Client: What does the starting antibody Fv look like against this Amycolatopsis anti-sigma factor antagonist?

Target: MSPLDISVTASDTDTVVTVSGEIDLAVSDSLRRSLEEELRFTPAALIADLSKVTFCDSSGFTAFVQIRAKAEEAGVPFILVTQERALLRPMSLLGLDAVFNVHPTLDSARDSLTH

Starting design: VH: QVQLVESGPALVKPTQTLTLTCSFSGFSFTNPRSMVSWIRQPPGKALEWLALILGNDDKYYSSSLKTRLTISKDTSKSQVVLTMTNMDPVDTATYYCARADRNIEDGSIVYRLWGRGTLVTVSS VL: QPVLTQPPSASGTPGQRVTISCSGSSSYFERIYVSWYQQVPGTAPKLLIYGNDERLSGVPDRFSGSKSATSASLAISGLQSEDEADYYCAALPDPSSYTVVFGGGTKLTVL

Computed backbone of the complex, before any changes:
């Protein structure tokens, strides 16, 4: 199993939380806490870059739903970045594809924030 | 990818004015709530907070050094500038710029991103 | 401005638990929130703890913070040689301030 890796890059236009590995019950709480930490510091936008995530179960999607709710309460745009079918297909099956703002690339996500 | 880099003279003579520049890599200082501080550390001594500027151009200074300090920003150059007048050998220190973040839950300010610092020696 | 007082030094052996205190005497100390920074010699400070006891993401869980009405503590369990550094507490004088006050620092030696 690849360990979950999380790194943060904050700028004046967005904060990017880059995630690699697999998201499951063992790590979903740690991921949620990392995203909550960034929301506490009121970024202009919060981007979860999941482009290197190869698996996400329901615990991971639950964490993202919770973060979306907190971001909305704080007035912070929340974007997911992925084009992996392994994430997009379960997201659609859970009815979450209309809930999240999903972009295929980080550049696309950033462009949406300026337009 | 975001970095802060301090630049300025390594040596300053007593009574001269010090000008330090903090350059941002990869973005400009345009968000009105963004905060950048200058903090110094004399060799072998404690950290000393100097000044802070917000993206909306609000400015705050150390009460003991306020008459000697000016902080400003140039958003077109992605820079924050500190000017300190009438330098003295006791002002010899490493000078850091750092991004400050306010925690919305408790109102505190923390520094999560620091430059590497630049040593300024004040000597005749 | 509140003064944040730290012991000038502390020491421990690998595997021990060490605490570093940060104290204040103002009535506002109870209401303010303390943060902790680690500074390895020759490098910039690094945030460890904020909000009295919240560990920054990526900081090992052997670092912890606590706070009482007039004192805050940084605890390091399972002490390692890499923990040898200077440690600073910091706080605002009040929640609406922009002026950060640093403690005098504590030099931690790992024996």
């Amino acid at each position: 199993m690849s360990p979950l890796d999380i790194s943060v890059t904050a700028s004046d236009t967005d904060t990017v939380v880059t995630v690699s590995g697999e998201i499951d019950l063992a790590v979903s709480d740690s991921l949620r806490r990392s995203l909550e930490e960034e929301l506490r510091f009121t970024p202009a936008a919060l981007i979860a870059d999941l482009s290197k995530v190869t698996f996400c179960d329901s615990s991971g999607f639950t964490a993202f739903v919770q973060i979306r709710a907190k971001a909305e309460e704080a007035g912070v745009p929340f974007i997911l970045v992925t084009q992996e079918r392994a994430l997009l297909r379960p997201m659609s099956l859970l009815g979450l594809d209309a809930v999240f703002n999903v972009h295929p690339t980080l550049d696309s996500a950033r462009d949406s924030l300026t337009h | 990818q975001v970095q802060l880099v301090e630049s300025g003279p390594a040596l300053v003579k007593p009574t001269q004015t010090l000008t330090l520049t903090c350059s941002f890599s990869g973005f400009s200082f345009t968000n009105p709530r963004s905060m950048v501080s200058w903090i110094r550390q004399p060799p072998g001594k404690a950290l000393e907070w100097l000044a802070l500027i917000l993206g909306n151009d609000d400015k705050y200074y150390s009460s003991s050094l306020k008459t000697r300090l000016t902080i400003s920003k140039d958003t077109s150059k992605s820079q924050v500038v500190l000017t300190m007048t009438n330098m003295d050998p006791v002002d010899t220190a490493t000078y850091y710029c750092a991004r400050a973040d306010r925690n919305i839950e408790d109102g505190s300010i923390v520094y999560r991103l620091w430059g590497r610092g630049t040593l300024v020696t004040v000597s005749s | 401005q509140p003064v944040l007082t730290q012991p000038p030094s502390a020491s421990g052996t690998p595997g021990q638990r060490v605490t570093i205190s940060c104290s204040g005497s103002s009535s506002y100390f109870e209401r303010i929130y303390v943060s902790w920074y680690q500074q390895v010699p020759g490098t910039a400070p690094k945030l460890l703890i904020y909000g009295n006891d919240e560990r920054l993401s990526g900081v090992p869980d052997r670092f912890s913070g606590s706070k009482s009405a007039t004192s805050a503590s940084l605890a390091i369990s399972g002490l390692q040689s890499e923990d040898e550094a200077d440690y600073y507490c910091a706080a605002l004088p009040d929640p609406s301030s922009y002026t950060v006050v640093f403690g005098g620092g504590t030099k931690l030696t790992v024996l």

Consultant: All structures and outcomes here are computed, not measured. Numbering is sequential along the heavy chain (HC), light chain (LC) and target. HC Phe27, Thr30 and Asn31 gather around the target's loop residue Asp12. The third HC loop and several LC residues meet the target's helix at Glu37, Glu38, Arg40 and Phe41.

Client: Tell me whether HC N31H with LC P93A affects binding.

Consultant: It seems to: predicted binding improves, and this becomes the reference. His31 keeps asparagine's contact with target Asp12 and adds a backbone hydrogen bond to it. LC position 93 has no steady contact either way, so histidine is the likelier contributor, though neither replacement is isolated.

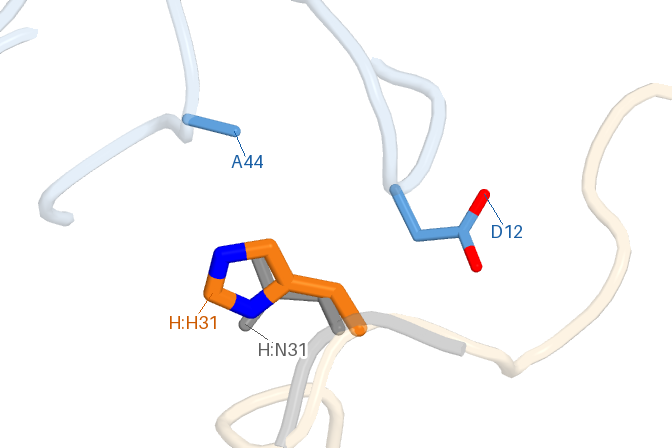
HC N31H near target Asp12 and Ala44, with the old side chain gray, the new orange and the target blue. Dashes in these pictures mark polar contacts in a single prediction; a bond that most other predictions lack is treated as absent in the text.

Client: Does HC D101Q with I104L improve or worsen binding?

Consultant: Neither; the prediction looks neutral, so the reference stays. Gln101 lies against target Phe41 as aspartate did. Leu104 keeps the backbone pairing with target Arg40 and reaches Ala74, but HC Asn103 loses Phe41 and LC Tyr50 loses its hydrogen bond to Glu37.

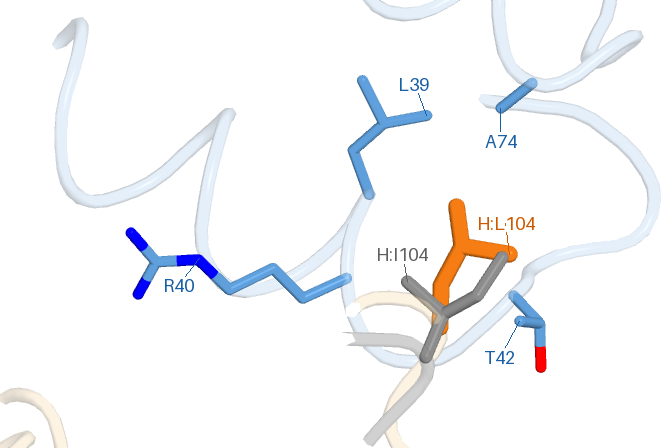
HC I104L beside target Leu39, Arg40, Thr42 and Ala74.

Client: If I drop HC R112A with LC L56V, do I miss a better binder?

Consultant: No, drop it; predicted binding declines sharply, and no reliable pose emerges. Alanine cannot reproduce Arg112's salt bridge to target Glu38 or its reach over Phe41, while valine shortens a side chain that met Glu37. Either could matter.

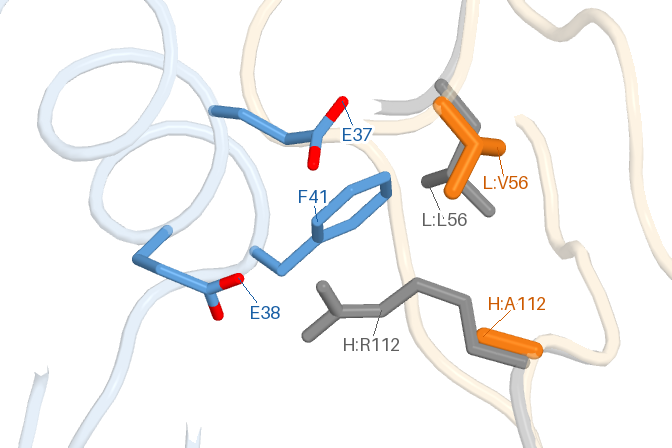
HC R112A and LC L56V laid onto the reference pose, near target Glu37, Glu38 and Phe41.

Client: Is HC R102F with I104D predicted to bind more strongly?

Consultant: No, it appears to bind more weakly, and its placement is uncertain. Arg102 only grazed the target, whereas Ile104 rested against target Arg40 and Thr42. A charged aspartate may suit that snug spot poorly, but the phenylalanine could also be responsible.

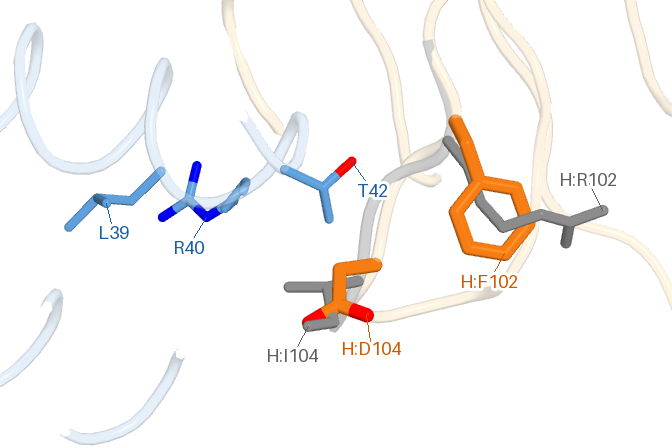
HC I104D and R102F near target Leu39, Arg40 and Thr42.

Client: Label HC D101Q with E105N as gain, loss or neutral.

Consultant: A predicted gain, and both enter the reference. Gln101 still meets target Phe41, while Asn105 gives up glutamate's salt bridge to Arg40, so that bridge appears dispensable. Elsewhere, HC Arg99 gains a hydrogen bond to the backbone of target Ser11. The loop may settle better, but the local contacts alone don't explain the gain.

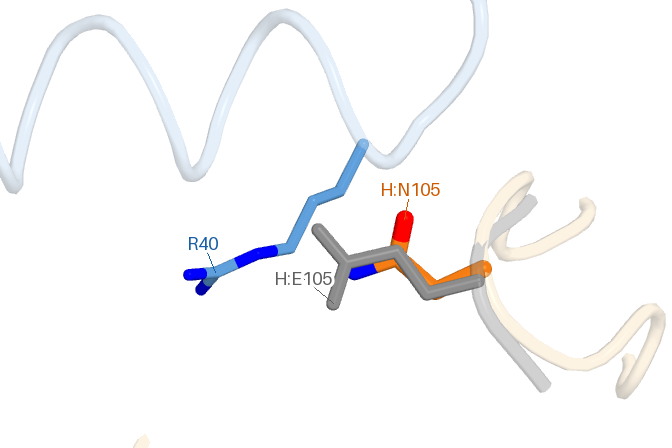
HC E105N beside target Arg40.

Client: Is HC R99N with N103D a stronger binder?

Consultant: No, it's predicted to be weaker. HC Asp103 and Asp106 gain salt bridges to target Arg40, but Asn99 loses arginine's hydrogen bonds to the backbone of Ala10 and Ser11, probably being too short. The added charge pairing evidently doesn't compensate.

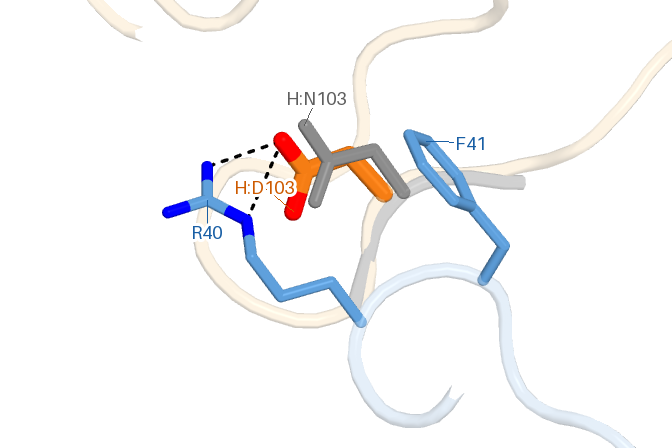
HC N103D with target Arg40 and Phe41.

Client: Does HC S34H with N103I affect binding?

Consultant: It seems to: modelled binding weakens greatly. Both formerly marginal positions gain contact, His34 hydrogen-bonding to target Asp12 and Ile103 meeting Phe41. Yet HC Thr30 loses its bond to Asp12, and HC Arg99 lets go of the target backbone. The larger histidine may displace these neighbours.

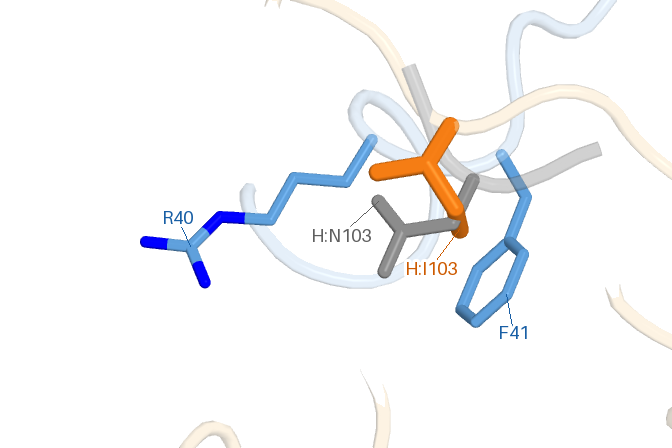
HC N103I near target Arg40 and Phe41.

Client: Is HC F27V with S28T better or worse?

Consultant: Worse, by prediction. The smaller Val27 keeps target Ser11 but no longer reaches Asp12. Thr28 retains a hydroxyl, yet loses serine's side-chain and backbone hydrogen bonds to Asp12, suggesting that positioning matters as well as chemistry.

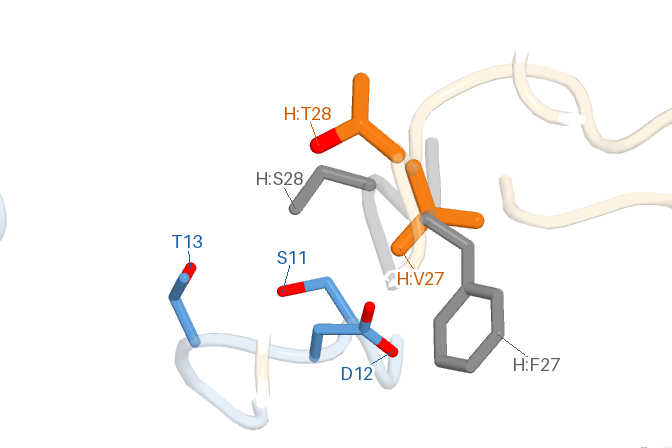
HC F27V and S28T near target Ser11, Asp12 and Thr13.

Client: Would skipping HC S28K with R99N mean missing a better binder?

Consultant: No, predicted binding declines. Lysine might seem a natural partner for target Asp12, but it only brushes it, forfeiting serine's hydrogen bonds. Asn99 again loses the target backbone, despite a new salt bridge elsewhere between HC Arg112 and target Glu37.

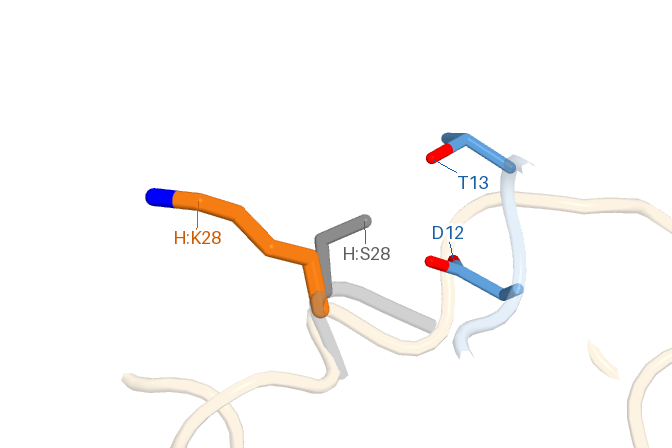
HC S28K near target Asp12 and Thr13.

Client: Is HC R99L with LC S57T expected to bind more strongly?

Consultant: No, it appears far weaker, with no dependable pose. Leucine's side chain cannot donate Arg99's hydrogen bonds to target Ala10 and Ser11. Ser57 held target Glu37 through its backbone, which threonine could in principle do too, so I suspect position 99 more.

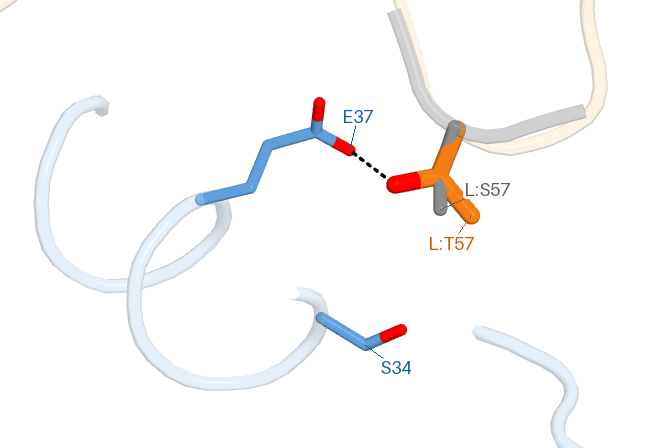
LC S57T near target Ser34 and Glu37.

Client: How would you label HC R99F with LC L56I?

Consultant: A large predicted loss, again without a trustworthy placement. Phenylalanine offers bulk but no side-chain donors for the target backbone, while Leu56 had only slight contact with target Glu37. Every design replacing Arg99 so far fares worse, though always with a second replacement.

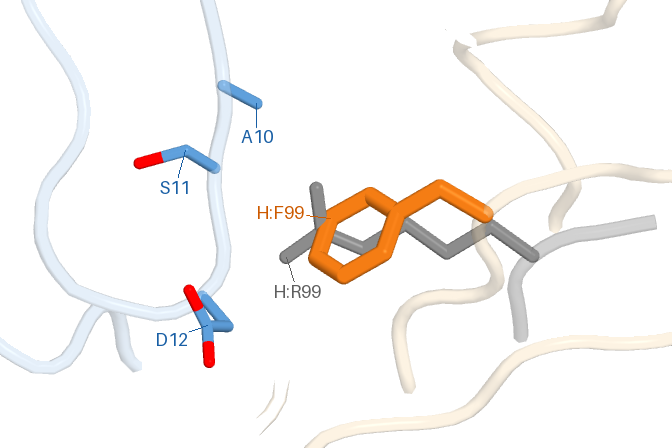
HC R99F near target Ala10, Ser11 and Asp12.

Client: Does HC F27M with T30F make a stronger binder?

Consultant: No, a weaker one in the model. Met27, like valine, keeps target Ser11 but loses Asp12. Phe30 lacks the backbone bond Thr30 made to Asp12, and HC Ser28 loses its own. A shifted loop could explain why side-chain replacements cost backbone bonds.

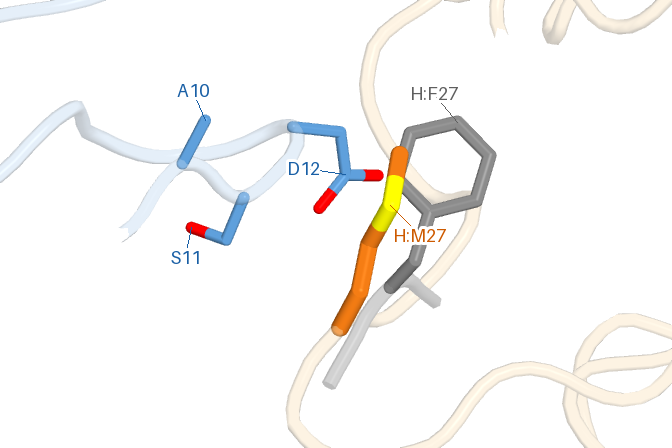
HC F27M near target Ala10, Ser11 and Asp12.

Client: Tell me whether HC S28T with I104N changes binding.

Consultant: It doesn't appear to in the prediction, so the reference stands. This time Thr28 keeps a hydrogen bond to target Asp12, though not the backbone one. Asn104 preserves isoleucine's contacts with Arg40 and Thr42 and adds a bond to Leu39's backbone, so this position apparently tolerates an uncharged polar residue.

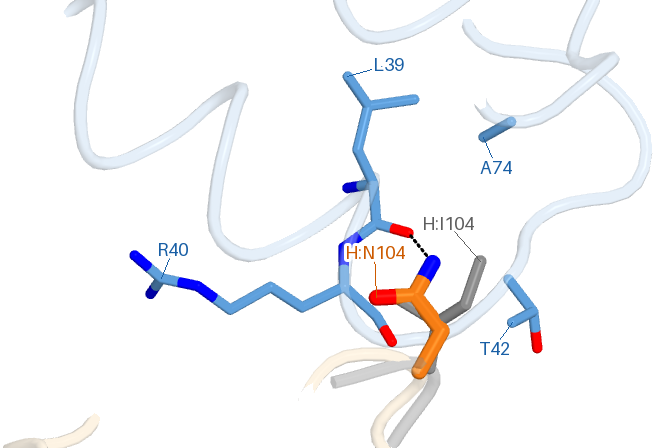
HC I104N among target Leu39, Arg40, Thr42 and Ala74.

Client: Does HC N103L with I104L help or hurt?

Consultant: It helps predicted binding and becomes the reference. Leu103 lies against target Arg40 and Phe41, which asparagine only skimmed, and Leu104 reaches Ala74. HC Ser34 now hydrogen-bonds to target Asp12, Arg102's backbone bonds to Thr42, and Asp106 pairs with Arg40. Leucine plausibly suits Phe41's ring and Arg40's aliphatic stem. Context seems important, since Leu104 appeared in a neutral design and Ile103 in a much poorer one.

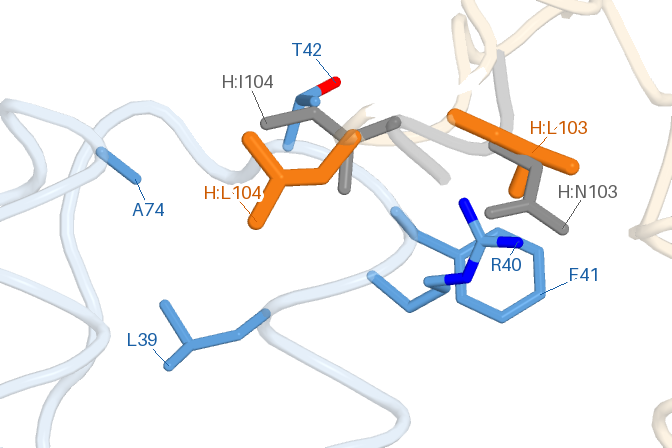
HC I104L and N103L with target Leu39, Arg40, Phe41, Thr42 and Ala74.

Client: If I leave out HC S34F with LC G51Q, do I miss a better binder?

Consultant: No, modelled binding declines. Phe34 loses serine's hydrogen bond to target Asp12, and HC His31 and Arg99 lose theirs to that region. Gln51, like glycine, hardly meets target Arg40. As with histidine, bulk at HC position 34 may disturb its neighbours.

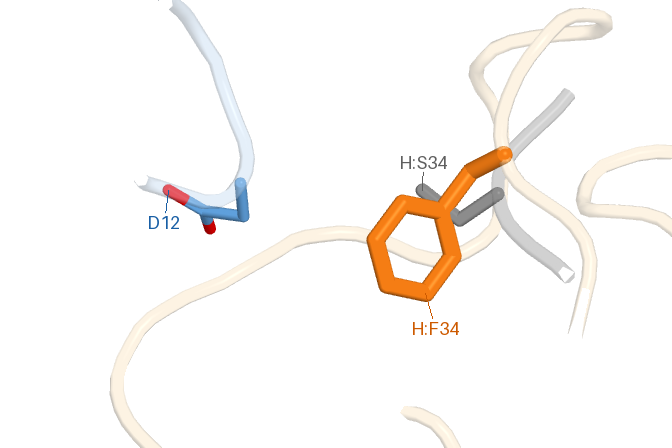
HC S34F near target Asp12.

Client: Which design comes out best?

Consultant: The one carrying HC N31H, D101Q, N103L, I104L and E105N with LC P93A. Its predicted binding is far better than the start's, with moderate confidence in the interface.

Final design: VH: QVQLVESGPALVKPTQTLTLTCSFSGFSFTHPRSMVSWIRQPPGKALEWLALILGNDDKYYSSSLKTRLTISKDTSKSQVVLTMTNMDPVDTATYYCARAQRLLNDGSIVYRLWGRGTLVTVSS VL: QPVLTQPPSASGTPGQRVTISCSGSSSYFERIYVSWYQQVPGTAPKLLIYGNDERLSGVPDRFSGSKSATSASLAISGLQSEDEADYYCAALADPSSYTVVFGGGTKLTVL

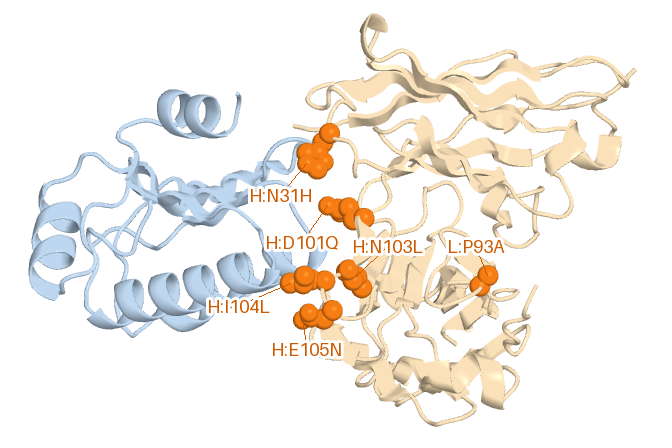
The final complex, with the target pale blue, the binder pale orange and the side chains that differ from the start as orange spheres.

Client: So what does this target want?

Consultant: The predictions favor holding two patches together, though paired replacements leave individual credit uncertain. Around target Asp12, they favor aromatic HC Phe27 and His31, small hydroxyl-bearing Ser28, Thr30 and Ser34, and Arg99 as a long donor to the Ala10 and Ser11 backbone.

At the target's helix, they favor HC Leu103, Val110 and LC Tyr50 covering Phe41, and an uncharged HC residue 104 pairing its backbone with Arg40. HC Arg112 complements Glu38, while HC Asp106 and LC Glu54 complement Arg40.

They argue against replacing HC Arg99, truncating Arg112, putting bulk at HC positions 28, 30 or 34, or buying new contacts at the cost of the hydrogen bonds around target Asp12.